GreA is a bacterial transcription elongation factor that helps backtracked RNA polymerase resume transcription. The target here was the protein from Maridesulfovibrio salexigens.

Target sequence: MSTIPISKEGFAKIKAELASLKKERPEVIKAIAEAREEGDLKENGGYHAARERQGMLEAKINYIESRIPQFNVVDMTTLGGEKITFGATVTLEDIDTGAEKTYTIMGPDESDFKKGIISIESPVGKALLGKIEGDEVVVNAPKGKIEYGIVSVIFNGPIS

Starting sequence of the 64-residue minibinder: MKKKRKIRRYIFRFLSNDGLELEEAWDFDEDDEDKIIEEFIKWLKEQYGGKISKLIEVEIIDIQ

Folding the sequences together gives this model.
Amino acid sequence: MSTIPISKEGFAKIKAELASLKKERPEVIKAIAEAREEGDLKENGGYHAARERQGMLEAKINYIESRIPQFNVVDMTTLGGEKITFGATVTLEDIDTGAEKTYTIMGPDESDFKKGIISIESPVGKALLGKIEGDEVVVNAPKGKIEYGIVSVIFNGPIS
Amino acid sequence: MKKKRKIRRYIFRFLSNDGLELEEAWDFDEDDEDKIIEEFIKWLKEQYGGKISKLIEVEIIDIQ
């Protein structure tokens, strides 16, 4: 089965989010019922707003539920090696400027650029996958192509 | 020399047509935020093929 990698910690977060969304269902149903009791559904702005919220809520629940069976839950403590894969922390050097950046590569459901966590499916993540220390990669950035040298590849275990 | 320019990270959070919340981020040393945002959005559409339904948030942070 084709799988989307996710850490144990990320999987727990997604399941908690799904549970939270499901707890919201009764609140939305109640809001719809209360709007209906006002007696004029055709012109009830509160009713229409509640129905829109219900649609968005159910769409998000359905999407997460469709993704959960596709997850390959990875124990980060088992990862290692020379090649950049899911879970790698990679230090890059912009060849033109010498500026360094450090990214941890995770699945699309766990990215957090404020913490330097990028998706394996992002342009940078795709370019790095399979590479090793000493390799060079070219990434298409908004301002044009950037060439990075790979300074180091390490596996730090679970992200906090 | 003169390293007074601040590098700022632009973090775009967006919703795909399939309902997936996604992020992309790039660093810029330019001052014209509106132009950067415009170019970044154009780049996002190229990378994701127009499968973006909604921009949720743009956050700008200093990284140096």

The site on GreA consisted largely of loops. One stretch carried Ser111, Asp112, Phe113 and Lys114, while Pro123, Val124, Val139, Ala141, Pro142 and Ile146 formed a hydrophobic patch bordered by Lys143. Lys101 lay on a strand, and Lys60, Tyr63 and Arg67 on a helix. The starting binder met this surface with its sheet, chiefly the second strand, and with its helix.

All structures and outcomes described here were computed, and none was measured. Each candidate carried mutations in the binder and was compared with the parent sequence, meaning the best design up to that point.

## Candidate 1

W26F and E39D together left predicted affinity about level, and neither was kept. On the binder's second strand, Trp26 had rested against the target's hydrophobic patch; the smaller Phe26 retained most of that footprint but exchanged Ile146 for Pro123. In the binder's helix, Asp39 touched target Pro142, whereas Glu39 had formed a salt bridge with Lys143. Gains and losses may have offset each other.

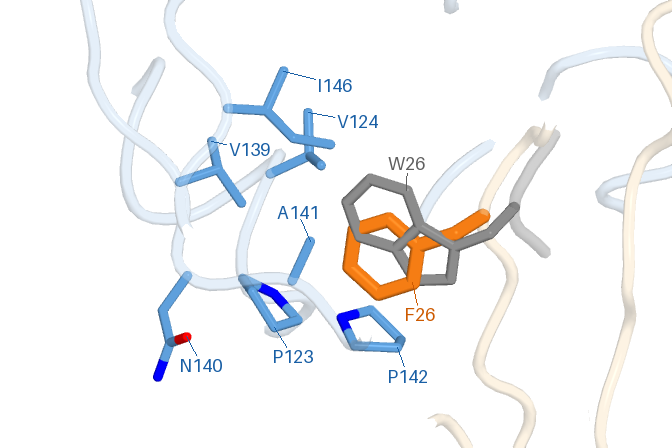
W26F beside target Pro123, Val124, Val139, Pro142 and Ile146, with the old side chain gray, the new one orange and target residues blue. Each close-up shows one of several predicted models, with close polar atoms joined by dashes; the description keeps to bonds found in a majority of the models.

## Candidate 2

With E23N, predicted affinity rose. Glu23, on the binder's second strand, had lain against target Phe113 and hydrogen-bonded to its backbone. Asn23 preserved these interactions and added hydrogen bonds to the backbone and side chain of target Ser111. An amide can both donate and accept hydrogen bonds, and it brings no negative charge near target Asp112, which probably suited this loop. Although salt bridges to target Lys60 and Lys143 were lost elsewhere, this candidate became the parent sequence.

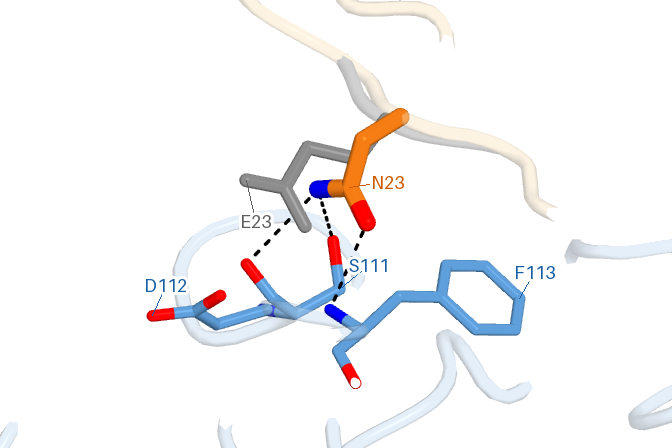
E23N alongside target Ser111, Asp112 and Phe113.

## Candidate 3

Q64N made no appreciable difference in silico and was not carried forward. Neither glutamine nor asparagine held a lasting contact with GreA from the binder's C-terminus, so this conservative exchange presumably had little to act on.

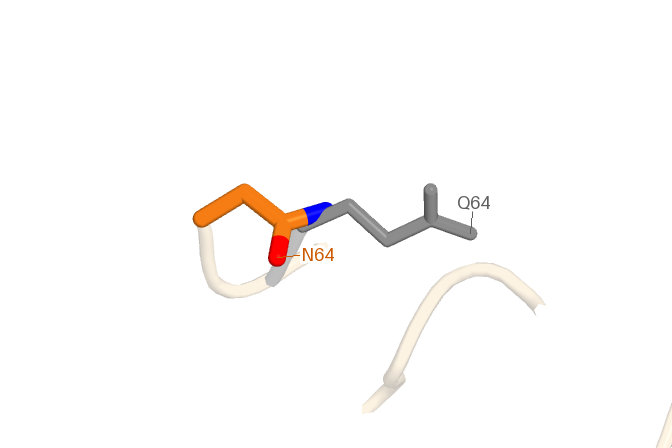
Q64N, with no target residue near enough to be drawn.

## Candidate 4

The pair N23Q and E38K came out behind in the prediction and was discarded. Binder Gln23 still hydrogen-bonded to the backbone of target Ser111, but lost the bonds to that residue's side chain and to the Phe113 backbone. Position 38, in the binder's helix, had no stable contact before or after. The longer amide was therefore the likelier cause, although the pair did not separate the effects.

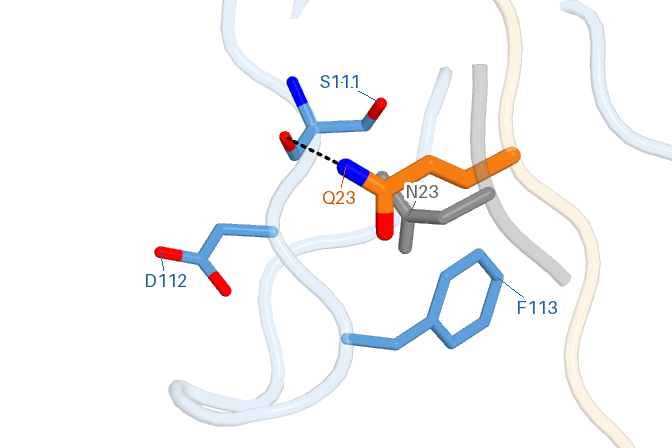
N23Q next to target Ser111, Asp112 and Phe113.

## Candidate 5

When E21T, A25I, W26F and F28D were combined, predicted affinity fell steeply, and the parent sequence stood. All lay on the binder's second strand, where Glu21 had grazed target Pro108, Ala25 had met Phe113, and Trp26 and Phe28 had covered the hydrophobic patch and its rim. The mutant could not be placed reliably on GreA, so its contacts were unknown. Extra bulk at position 25 and a charge replacing the ring at 28 were plausible liabilities.

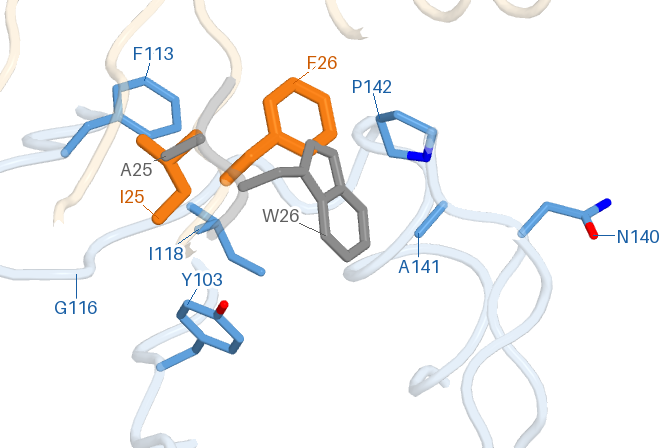
W26F and A25I with nearby target residues, including Tyr103, Phe113, Ile118 and Pro142.

## Candidate 6

A candidate carrying R13Y and L22M outperformed the parent sequence in silico and replaced it. On the binder's first strand, Tyr13 brushed target Lys114, where Arg13 had made no lasting contact. On the second, Met22 gave up the marginal contact of Leu22 with target Pro108. Binder Glu21 also regained its salt bridge to target Lys60. Removing a positive charge near Lys114 may have helped, but these small changes did not clearly explain the gain.

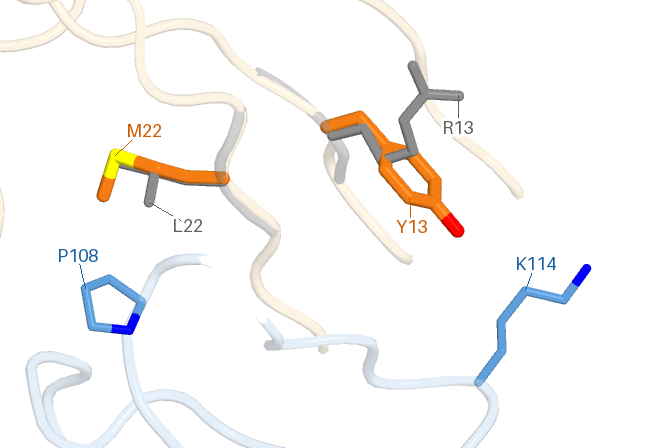
R13Y and L22M with target Pro108 and Lys114.

## Candidate 7

K2S, A25G, E39M and K45Y jointly came out ahead in the prediction, and all entered the parent sequence. Binder Glu39 had by now only skimmed target Lys143, whereas Met39 laid its flexible, nonpolar side chain against Pro142 and Lys143. Binder Gly25 lost most of the contact that alanine had made with target Phe113, but binder Arg9 and Ile11 now met that residue, suggesting that removing the methyl group made room. Binder Ile61 also reached target Lys114. Positions 2 and 45 of the binder had no persistent contacts in either form.

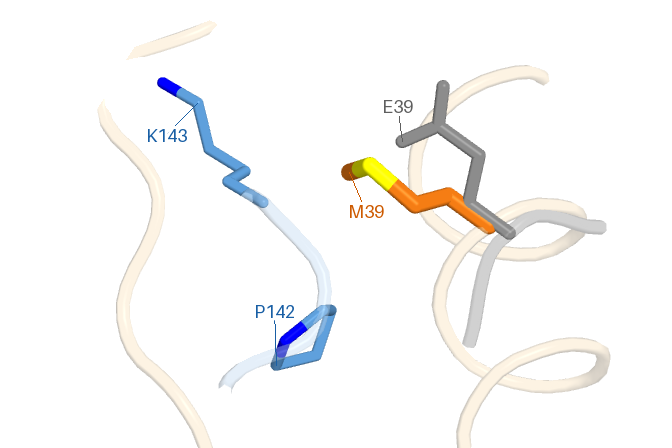
E39M beside target Pro142 and Lys143.

## Candidate 8

The combination of N23E, G25A, E30D and M39E underperformed by a wide margin in silico and was dropped. Binder Glu23 lost the hydrogen bonds to target Ser111 and placed its carboxylate near that of Asp112. Binder Ala25 again contacted target Phe113, while Arg9 and Ile11 ceased to. Neither Asp30 nor Glu39 of the binder kept its predecessor's hold on target Lys143. The size of the fall probably reflected disturbance of both target loops at once.

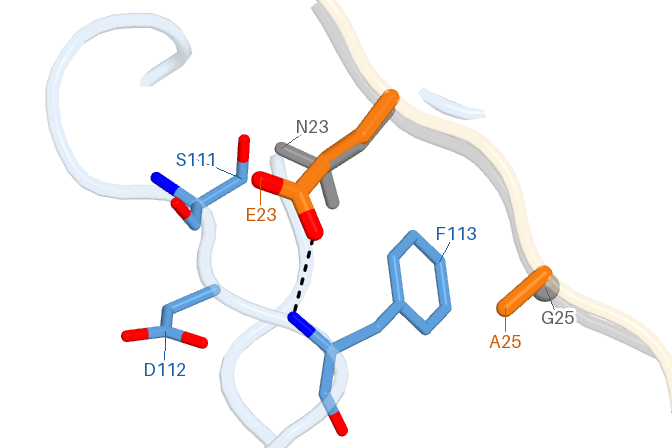
N23E and G25A with target Ser111, Asp112 and Phe113.

## Candidate 9

I11E, D18Y, G19L and E59Y put the candidate far behind in the prediction, and none was retained. In the parent sequence, Ile11 had lain against target Phe113 and Lys114, Glu59 had formed a salt bridge with Lys114, and Asp18 and Gly19 had lightly touched the target helix at Tyr63. No trustworthy arrangement of the new complex emerged. Disrupted contacts around Lys114, or crowding where glycine had been, could have contributed.

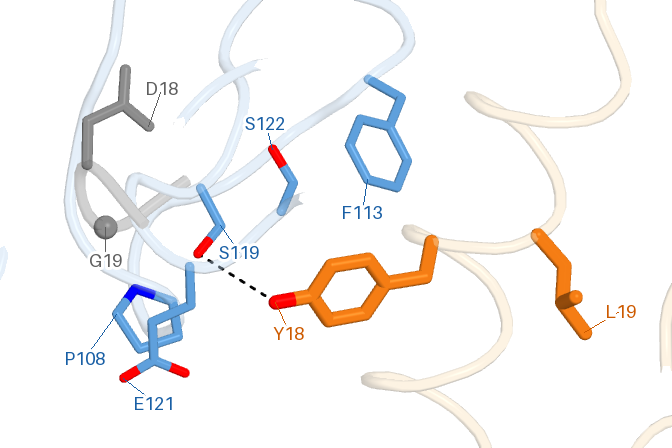
D18Y and G19L, with the old binder laid onto the new pose, near target Pro108, Phe113, Ser119, Glu121 and Ser122.

## Candidate 10

Predicted affinity fell with W26Y, M39D, E46K and I61E, leaving the parent sequence unchanged. Binder Tyr26 reached only target Ala141 and Pro142, giving up the tryptophan's contacts with Val124, Val139 and Ile146. Binder Asp39 and Glu61 gained salt bridges to target Lys143 and Lys114, respectively, while binder position 46 stayed out of steady contact. The new charge pairs apparently did not repay the lost hydrophobic contact, perhaps because water competes well for exposed charges.

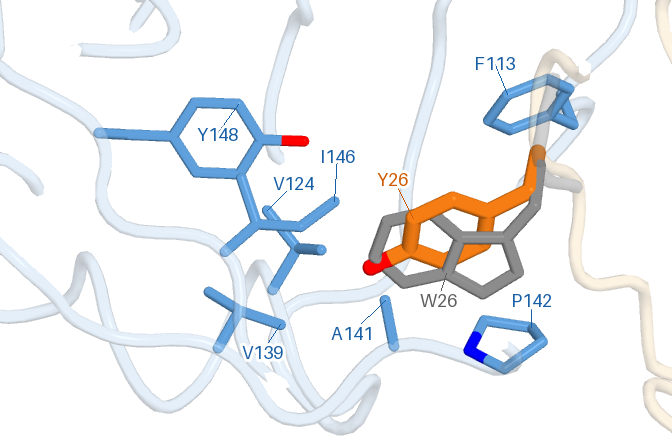
W26Y among target residues including Val124, Val139, Ala141, Pro142 and Ile146.

## Candidate 11

E30D alone came out slightly behind in the prediction and was not adopted. From a binder loop, Glu30 had both lain along target Lys143 and formed a salt bridge with it. Asp30 hardly reached the lysine. Since the charge was unchanged, the small penalty was most simply attributed to the shorter side chain.

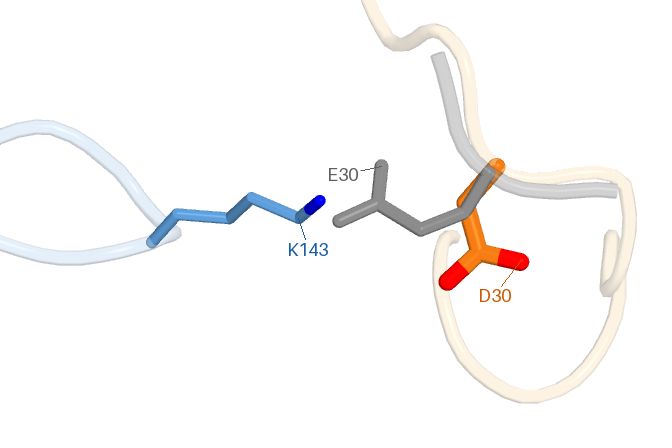
E30D with target Lys143.

## Candidate 12

The single reversion G25A lowered predicted affinity, so glycine stayed. Binder Ala25 made fuller contact with target Phe113 than glycine had, yet binder Arg9 and Ile11 lost theirs. The methyl group seemed to act as a spacer, holding the ring away from the binder's first strand. A contact gained at one position could thus cost more among its neighbors.

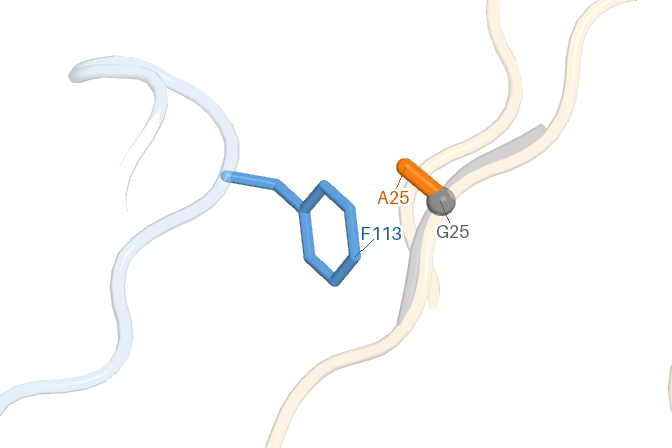
G25A facing target Phe113.

## Candidate 13

Together, K4R, E30D, F40I and I63L underperformed in silico and were set aside. Binder Asp30 again fell almost out of reach of target Lys143, while Ile40 in the helix met target Pro142 more fully than Phe40 had. Binder loop positions 4 and 63 remained unengaged. Elsewhere, binder Arg9 gained hydrogen bonds to the target backbone, but Trp26 lost target Val139 and Ile146, and Asp27 lost its salt bridge to target Lys101. These losses may have outweighed the gains.

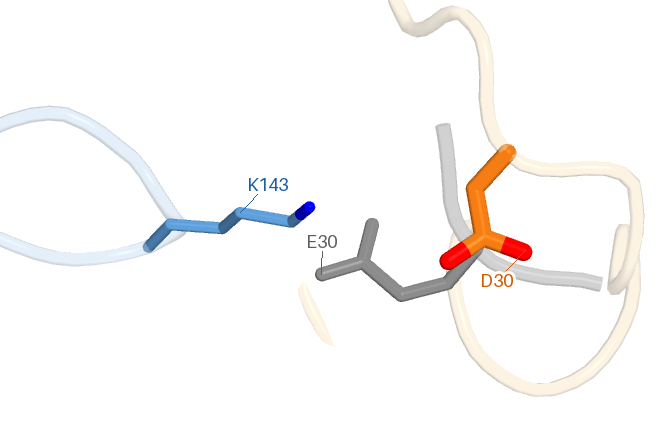
E30D in the vicinity of target Lys143.

## Candidate 14

With N23Q on its own, predicted affinity fell, and asparagine was retained. Binder Gln23 kept the backbone hydrogen bonds to target Ser111 and Phe113 and pressed against that loop, but lacked the bond to the Ser111 side chain. Binder Arg9 and Ile11 also lost contact with target Phe113 and Lys114, respectively. As the amide group was the same, the extra methylene probably spoiled the fit.

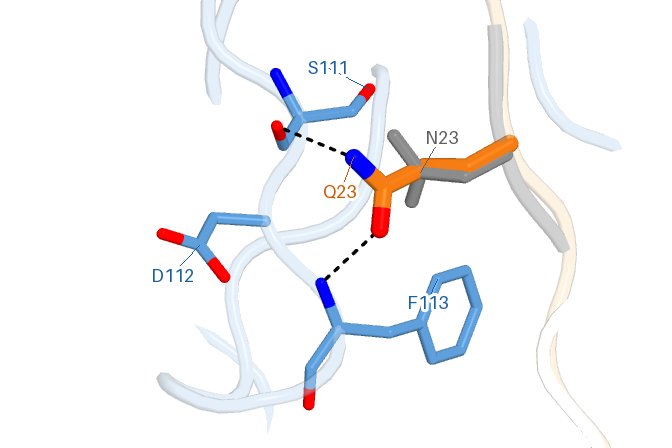
N23Q at the target loop bearing Ser111, Asp112 and Phe113.

## Candidate 15

The set N23Q, E30D, D34E and M39L finished behind the parent sequence in the prediction and was not kept. Binder Gln23 again missed the side-chain hydrogen bond to target Ser111. Binder Asp30 kept a salt bridge to target Lys143 but no longer lay along it, and Leu39 touched Lys143 without the methionine's contact with Pro142. Binder position 34 engaged nothing steadily. Several modest losses may have accumulated.

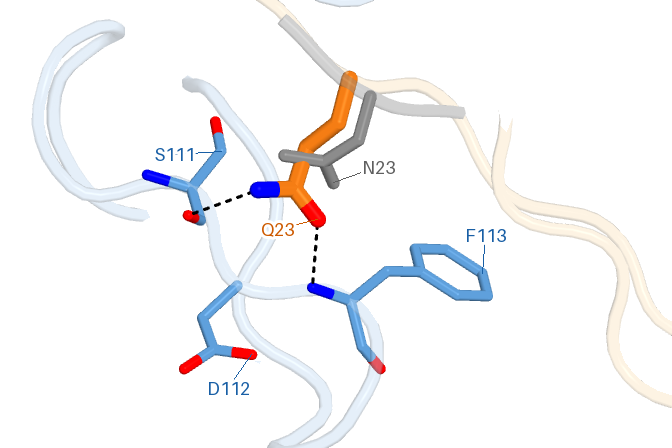
N23Q shown with target Ser111, Asp112 and Phe113.

## Candidate 16

S2K, N23E, M39E and E57D brought a large fall in predicted affinity and were rejected. As in candidate 8, binder Glu23 lost the hydrogen bonds to target Ser111 and approached the like-charged Asp112, while Glu39 lacked the methionine's contacts with target Pro142 and Lys143. Binder positions 2 and 57 made no stable contacts. The recurrence implicated N23E and M39E without apportioning the loss between them.

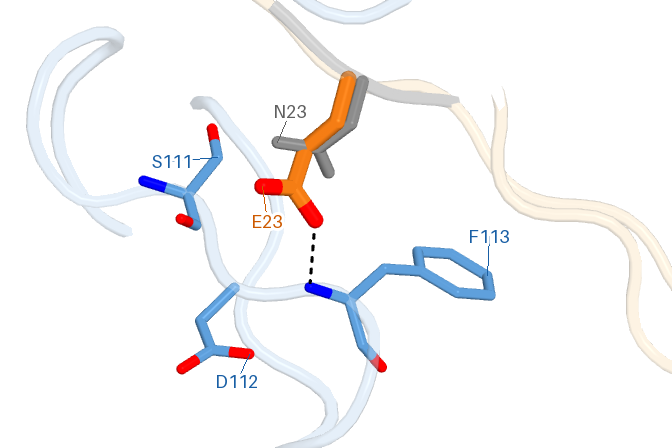
N23E beside target Ser111, Asp112 and Phe113.

## Candidate 17

The candidate with F12I, L20G, N23Q and I52V underperformed in silico, and the parent sequence remained. On the binder's second strand, Leu20 had contacted target Tyr63, Arg67, Pro108 and Asp109; glycine left only a faint touch on Tyr63. Binder Gln23 once more lacked the bond to the target's Ser111 side chain, and binder positions 12 and 52 had no lasting contacts. Losing the leucine plausibly hurt, but N23Q alone had already been enough to lower predicted affinity.

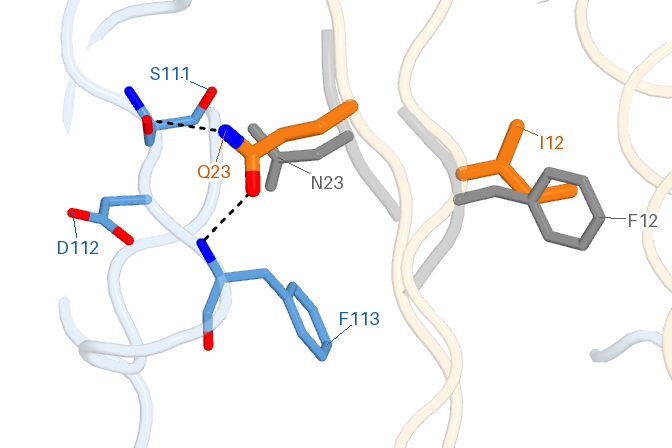
N23Q and F12I with target Ser111, Asp112 and Phe113.

## The resulting design

Candidate 7 was the best design overall and came out far ahead of the starting binder in the prediction, with a confidently modelled interface. It carried K2S, R13Y, L22M, E23N, A25G, E39M and K45Y.

Final sequence: MSKKRKIRRYIFYFLSNDGLEMNEGWDFDEDDEDKIIEMFIKWLYEQYGGKISKLIEVEIIDIQ

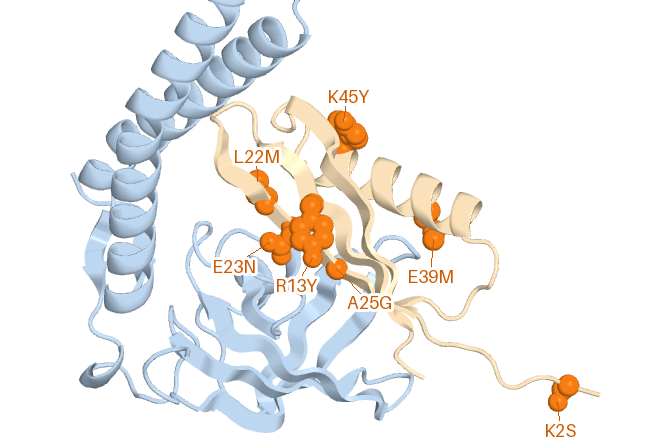
The whole final complex, with the target pale blue, the binder pale orange and side chains that differ from the start as orange spheres.

The clearest preferences came from single mutations. At binder position 23, the predictions favored asparagine, a short, neutral amide that hydrogen-bonded to target Ser111 and Phe113, over both glutamine and glutamate. At position 25 they favored glycine, which appeared to let target Phe113 settle against binder Arg9 and Ile11. At position 30 they slightly favored glutamate over aspartate as a partner for target Lys143.

Support for the other positions came from contacts and combined mutations, and was less direct. The favored binder covered the target's hydrophobic patch with aromatic Trp26, Phe28 and Trp43 and nonpolar Met39, although phenylalanine at position 26 was tolerated in one pairing. Its Leu20 lay against target Tyr63 and Arg67, and its acidic Glu21, Asp27 and Glu59 paired with target Lys60, Lys101 and Lys114, respectively. Overall, the predictions favored binders that avoided negative charge beside target Asp112, added no bulk at position 25, and did not trade hydrophobic coverage for extra salt bridges.